Side-chain substitutions in a minibinder against an MTTase N-terminal domain

Our target is the MTTase N-terminal domain of tRNA-2-methylthio-N(6)-dimethylallyladenosine synthase from Syntrophus aciditrophicus.

Target sequence: KHIYIQTLGCQMNVHDSEQIAALMEEKGYICTEDANEADLIILNTCSIREKAAQKAKSQLGRYRNLKRKKRNLLIGVGGCLAQQLGDELLTKVPDIDFIFGTHNIHQLPDFISRIEK

Starting minibinder: SEEEQRKLTKEMKKLYKKAKKMSESENEEFLKEFKEVLKKYPGVNINGPFFLLLEATKSPELKKKLIDEVVKYRPGFEKFKDFAELQVQ

In silico complex, binder last:
Amino acid sequence: KHIYIQTLGCQMNVHDSEQIAALMEEKGYICTEDANEADLIILNTCSIREKAAQKAKSQLGRYRNLKRKKRNLLIGVGGCLAQQLGDELLTKVPDIDFIFGTHNIHQLPDFISRIEK
Amino acid sequence: SEEEQRKLTKEMKKLYKKAKKMSESENEEFLKEFKEVLKKYPGVNINGPFFLLLEATKSPELKKKLIDEVVKYRPGFEKFKDFAELQVQ
């Protein structure tokens, strides 16, 4: 199975994304640079700035289109999305399968494995 | 359907805004309102809007009750429950 990780924001988000990639690779996932190949998309966004929030909304729209083509595609979002992005994100949330906190990234492989079973 | 998803999302947006403002004394009525939304749109996926609702909800006890209702009326949510339970804390 393939995982695509999109990182938006600061260098702390990049570190978390690298840890997520390593943990999922230990479970047999292959990281891909092509979202079209993904079975799992992780959008790691800590919305520090207005432009990052707008880019996250744009990317969720892109992932929605991919999910229409691939029904089993899972989309997870990290961070405090609701507090940072406000009402405009609510039009995009039907595409999201789960939300997680960055302090819980070590639990992701087990939780995702349960979704797949 | 896309129309039912849009209507559900609109109702969930109302609940989200209420959860941010309401007092603890409104928790039981809020739970009843949420349950009615679940019943009105059977089988419509609720995951995204529900995760945002949990972020807006202040009371850990109310969060637990909301999760219980979703699992009851959306059996497919059971496999995502672990992610929801993280927000109760």

All structures and effects on binding here are computed rather than measured.

We begin with T9L, in the binder's first helix, which is predicted to leave the stability of the complex about unchanged. Leucine rests against the target's Leu90 and Pro94, which threonine only grazes, but binder Glu55 loses its hydrogen bond to target Ala82, perhaps offsetting the gain. The starting sequence remains our working design.

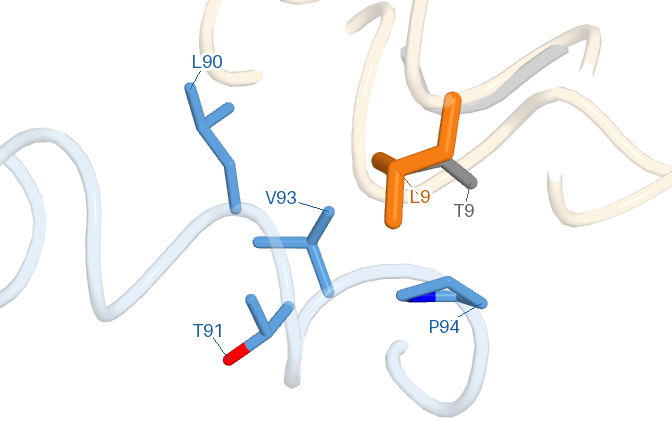
T9L beside target Leu90 and Pro94, with the old side chain gray, the new one orange and target residues blue. These views use one predicted model apiece and draw its polar contacts as dashes; the description keeps to bonds found in a majority of the models.

Next, E55L and K79W together are predicted to destabilize the complex. In helix 3, binder Leu55 trades glutamate's hydrogen bond to the target's Ala82 backbone for contact with Gln83 and Ile99. In helix 5, binder Trp79 keeps lysine's contact with target Ile115 and adds Arg114. We cannot tell which substitution is responsible, and keep neither.

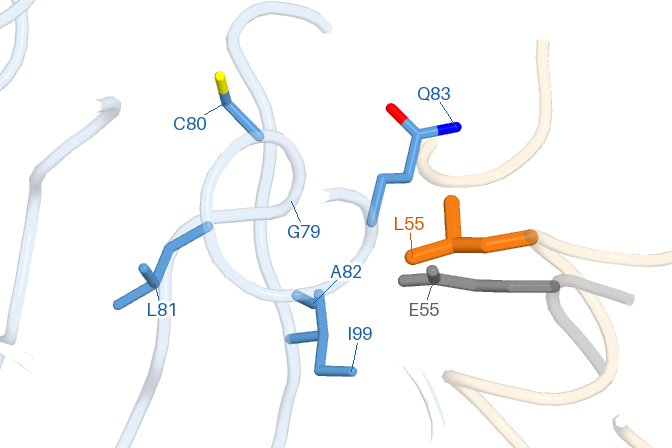
E55L with target Ala82, Gln83 and Ile99.

Destabilization is also predicted for D82W. The binder's Asp82 forms a salt bridge with target Arg114 and touches Phe111. Tryptophan spreads farther along that target helix, to Gln107 and Asp110, but has no charge to pair. Its bulk, the lost bridge or both may be the cost, and aspartate stays.

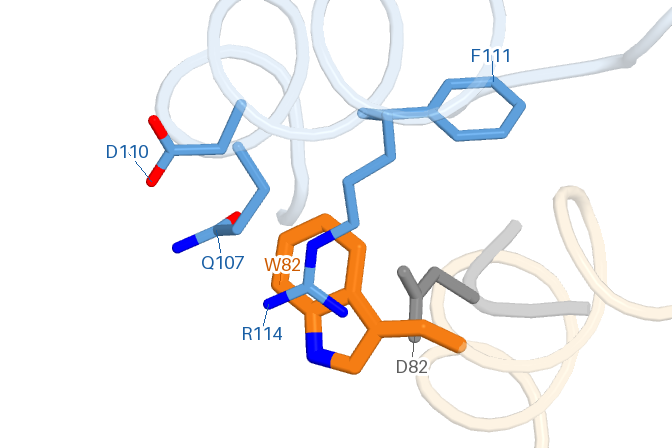
D82W with target Gln107, Asp110, Phe111 and Arg114.

Now take E55M, F80Y and F83M, a mutant predicted to stabilize the complex. Binder Met55 gives up the backbone hydrogen bond but lies against target Gly79, Ala82, Gln83 and Ile99, a patch that may suit a flexible, nonpolar chain. Binder Tyr80 keeps target Asp97 and Ile115 while losing Leu74, and binder Met83 keeps target Phe98, Leu108 and Phe111 while losing Phe100 and Ile115. This mutant alone cannot assign the credit. All three substitutions enter the working design.

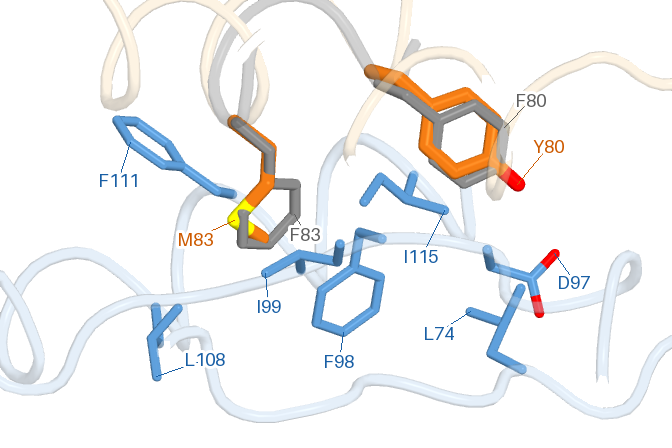
F80Y and F83M with target Asp97, Phe98, Leu108, Phe111 and Ile115.

With L52V, the prediction is a less stable complex. The binder's Leu52 reaches target Ala82, Leu89, Leu90 and Ile99. Valine keeps the leucines and picks up Gly86, but lets go of Ala82 and Ile99. It seems too short to span this hydrophobic patch, so we retain leucine.

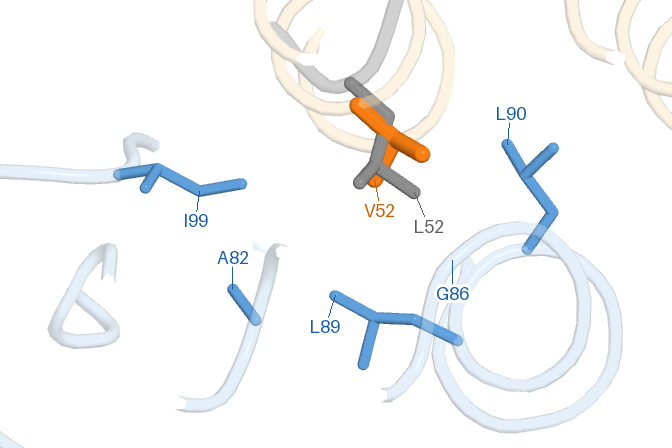
L52V among target Ala82, Gly86, Leu89, Leu90 and Ile99.

The reversal M55E is predicted to destabilize the complex, though with some doubt. Of methionine's target partners, glutamate keeps only Ile99, losing Gly79, Ala82 and Gln83. This suggests that binder Met55 contributes to the earlier gain, and it stays.

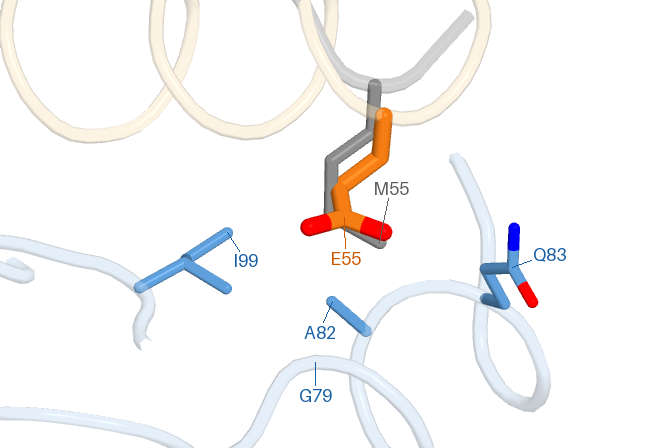
M55E with target Gly79, Ala82, Gln83 and Ile99.

Pairing K13V with G48K brings a large predicted destabilization. Binder Lys13 touches target Asp87 and Leu90 and hydrogen-bonds to Thr91, whereas valine reaches only Leu90. Binder Gly48 makes a backbone-to-backbone hydrogen bond with target Ile96, which lysine replaces with bonds to the backbone of Leu89, Leu90 and Val93. Nearby, binder Leu52 loses target Ala82 and Ile99. Either substitution could be at fault, and both are dropped.

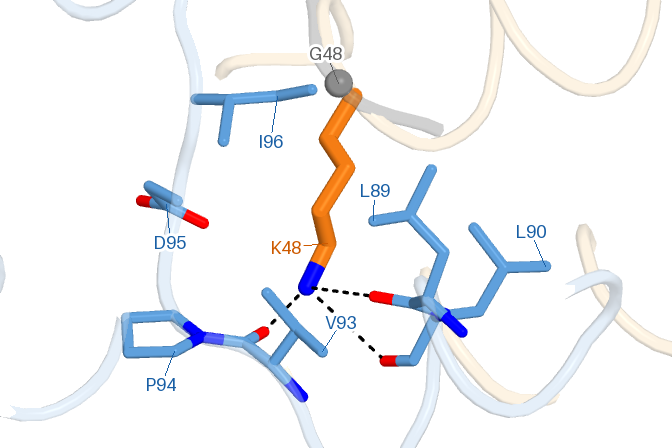
G48K with target Leu89, Leu90, Val93 and Ile96.

The mutant carrying F51V and K79Y is predicted to destabilize the complex greatly. Binder Phe51 lies on the target strand at Phe98 and Ile99, and valine holds only Ile99. Binder Lys79 hydrogen-bonds to the target's Ile115 backbone in the working design, while tyrosine moves to Phe111. The whole binder shifts, and its Asn47 and Gly48 lose their bonds to the target backbone. The pair may remove supports that keep the binder aligned, and we take neither forward.

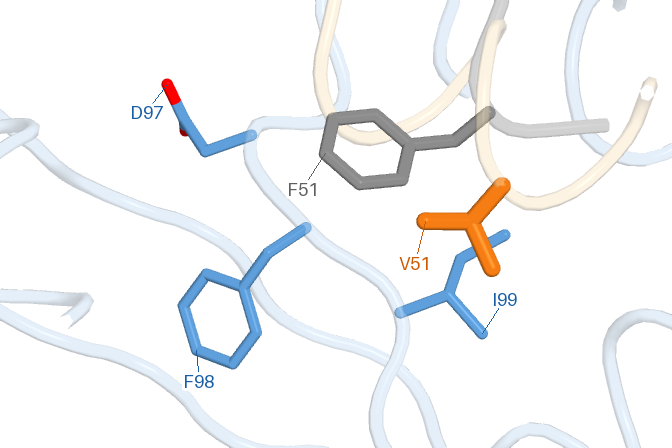
F51V with target Asp97, Phe98 and Ile99.

For T9F with M83V, we again see predicted destabilization. Binder position 9 moves from target Leu90 to Pro94, and binder Val83 keeps target Phe98 and Phe111 but falls short of Leu108. Lost reach is a plausible cause, though the two effects are not separated. The working design stands.

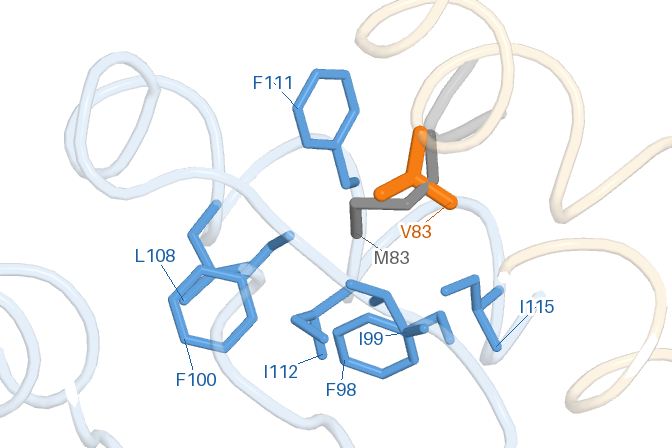
M83V with target Phe98, Leu108 and Phe111.

Together, K13F, D82R and L86V make little difference to predicted stability. Binder Phe13 loses the bond to target Thr91 but covers Gly86, Asp87 and Leu90. Binder Arg82 puts a like charge beside target Arg114, and binder Val86 keeps leucine's target partners, Asn104 and Phe111. Neither the hydrogen bond nor the salt bridge looks indispensable, although gains could be masking losses. None of these is kept.

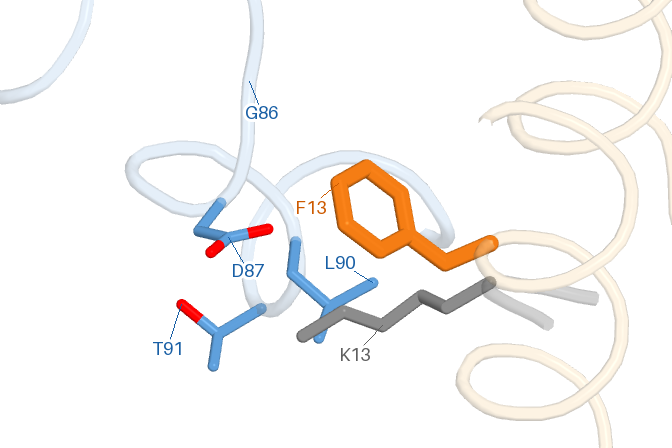
K13F with target Gly86, Asp87, Leu90 and Thr91.

In a binder loop, N45K is predicted to stabilize the complex slightly. Asparagine has no lasting contact there, while lysine forms a salt bridge with target Asp97. It also approaches target Lys67, and that repulsion may limit the benefit. Lys45 joins the working design.

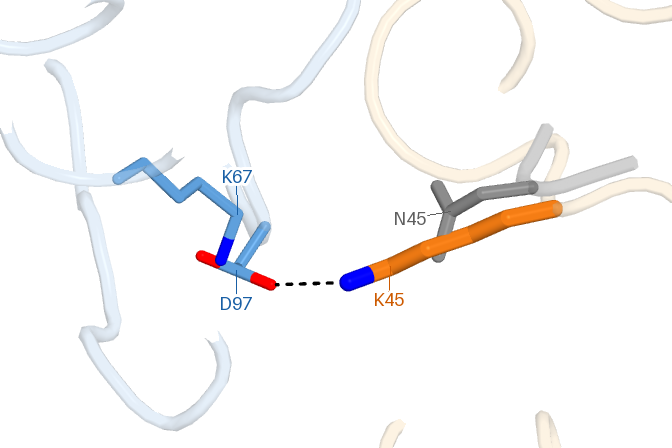
N45K with target Lys67 and Asp97.

On its own, K79I yields a predicted loss of stability. Isoleucine still touches target Ile115, but its side chain cannot hydrogen-bond to that backbone as lysine's can. This end of the target helix may prefer a flexible, positive partner, which would also fit the earlier tryptophan and tyrosine mutants. We keep lysine.

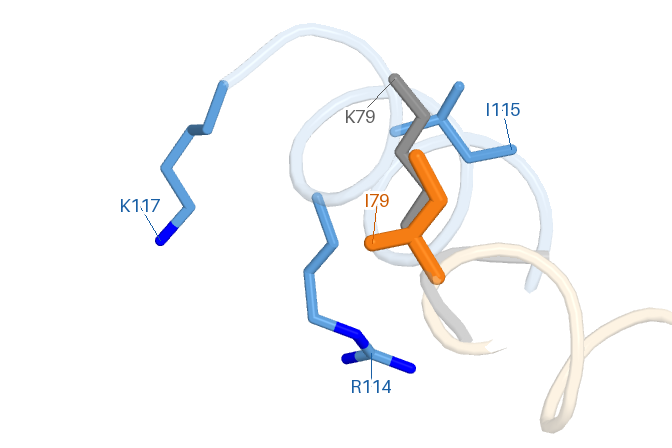
K79I with target Arg114, Ile115 and Lys117.

The neighboring substitutions L86Q and Q87F give a slight predicted stabilization. Binder Gln86 keeps target Phe111 and loses Asn104. At binder position 87, where glutamine only brushes target Ile99, phenylalanine settles against Ile99 and Phe100, and binder Met83 now reaches target Phe100 too. Better cover of this hydrophobic strand is a likely explanation, although neither substitution is tested alone. Both go forward.

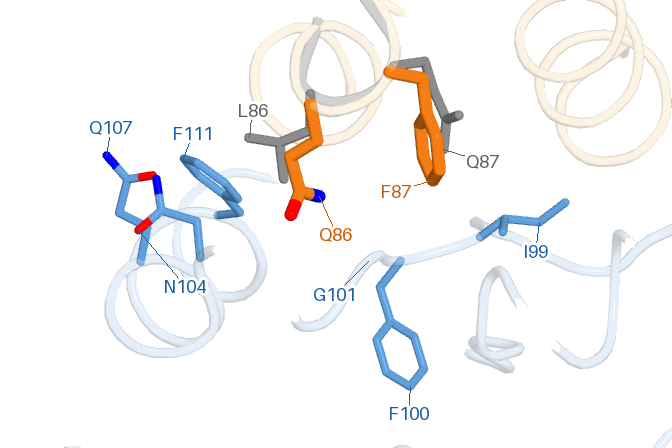
L86Q and Q87F with target Ile99, Phe100, Asn104 and Phe111.

Combining G48K with P49H is predicted neither to stabilize nor to destabilize the complex appreciably. Binder Lys48 again exchanges the bond to target Ile96 for bonds to Leu89, Leu90 and Val93, while binder His49 touches target Leu90 as proline does. Binder Leu52 again loses target Ala82 and Ile99, but binder Lys45 gains a salt bridge with target Asp95. Lysine is evidently tolerable in this setting, and the contacts do not settle why the K13V pairing differs so much. The working design is unchanged.

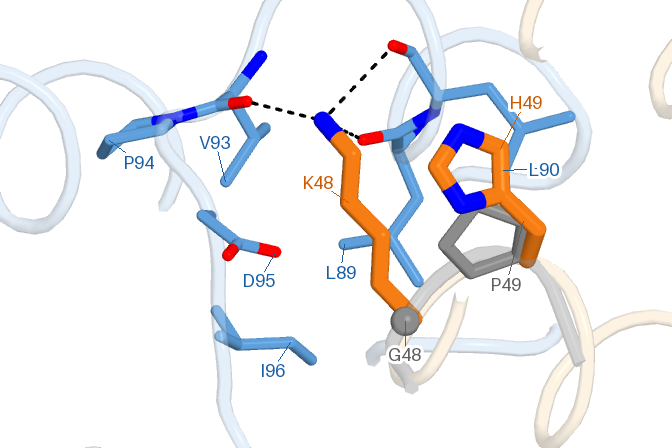
G48K and P49H with target Leu89, Leu90, Val93, Asp95 and Ile96.

The best design therefore carries N45K, E55M, F80Y, F83M, L86Q and Q87F. It is predicted to form a far more stable complex than the starting binder, with a confidently modelled interface.

Final sequence: SEEEQRKLTKEMKKLYKKAKKMSESENEEFLKEFKEVLKKYPGVKINGPFFLLLMATKSPELKKKLIDEVVKYRPGFEKYKDMAEQFVQ

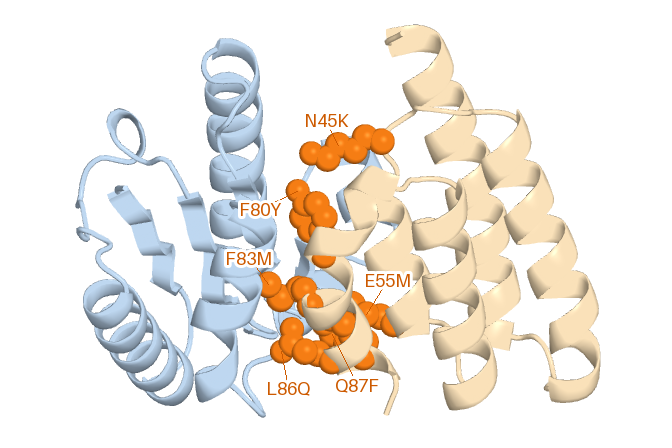
The whole final complex, with the target pale blue, the binder pale orange and side chains that differ from the start as orange spheres.

So what does this target want? The predictions favor hydrophobic cover of its strand from Phe98 to Phe100 and the neighboring helices. On the binder, that means aromatic rings at 51 and 87, leucine at 52, and long, flexible methionines at 55 and 83, with Tyr80 alongside. Of these positions, only 52 and, less certainly, 55 have support from single substitutions.

Around that core, the favored design has polar partners: binder Lys45 for target Asp97, binder Lys79 for the target's Ile115 backbone, and binder Asp82 for target Arg114. It also keeps the bonds from its Asn47 and Gly48 to the target backbone.

The predictions argue against valine at binder position 52, isoleucine at 79 and tryptophan at 82. From combined mutants only, they also caution against valine at 13, 51 or 83 and aromatic rings at 79. They favor enough reach to span the hydrophobic core, but do not reliably reward extra hydrophobic bulk at its polar edge.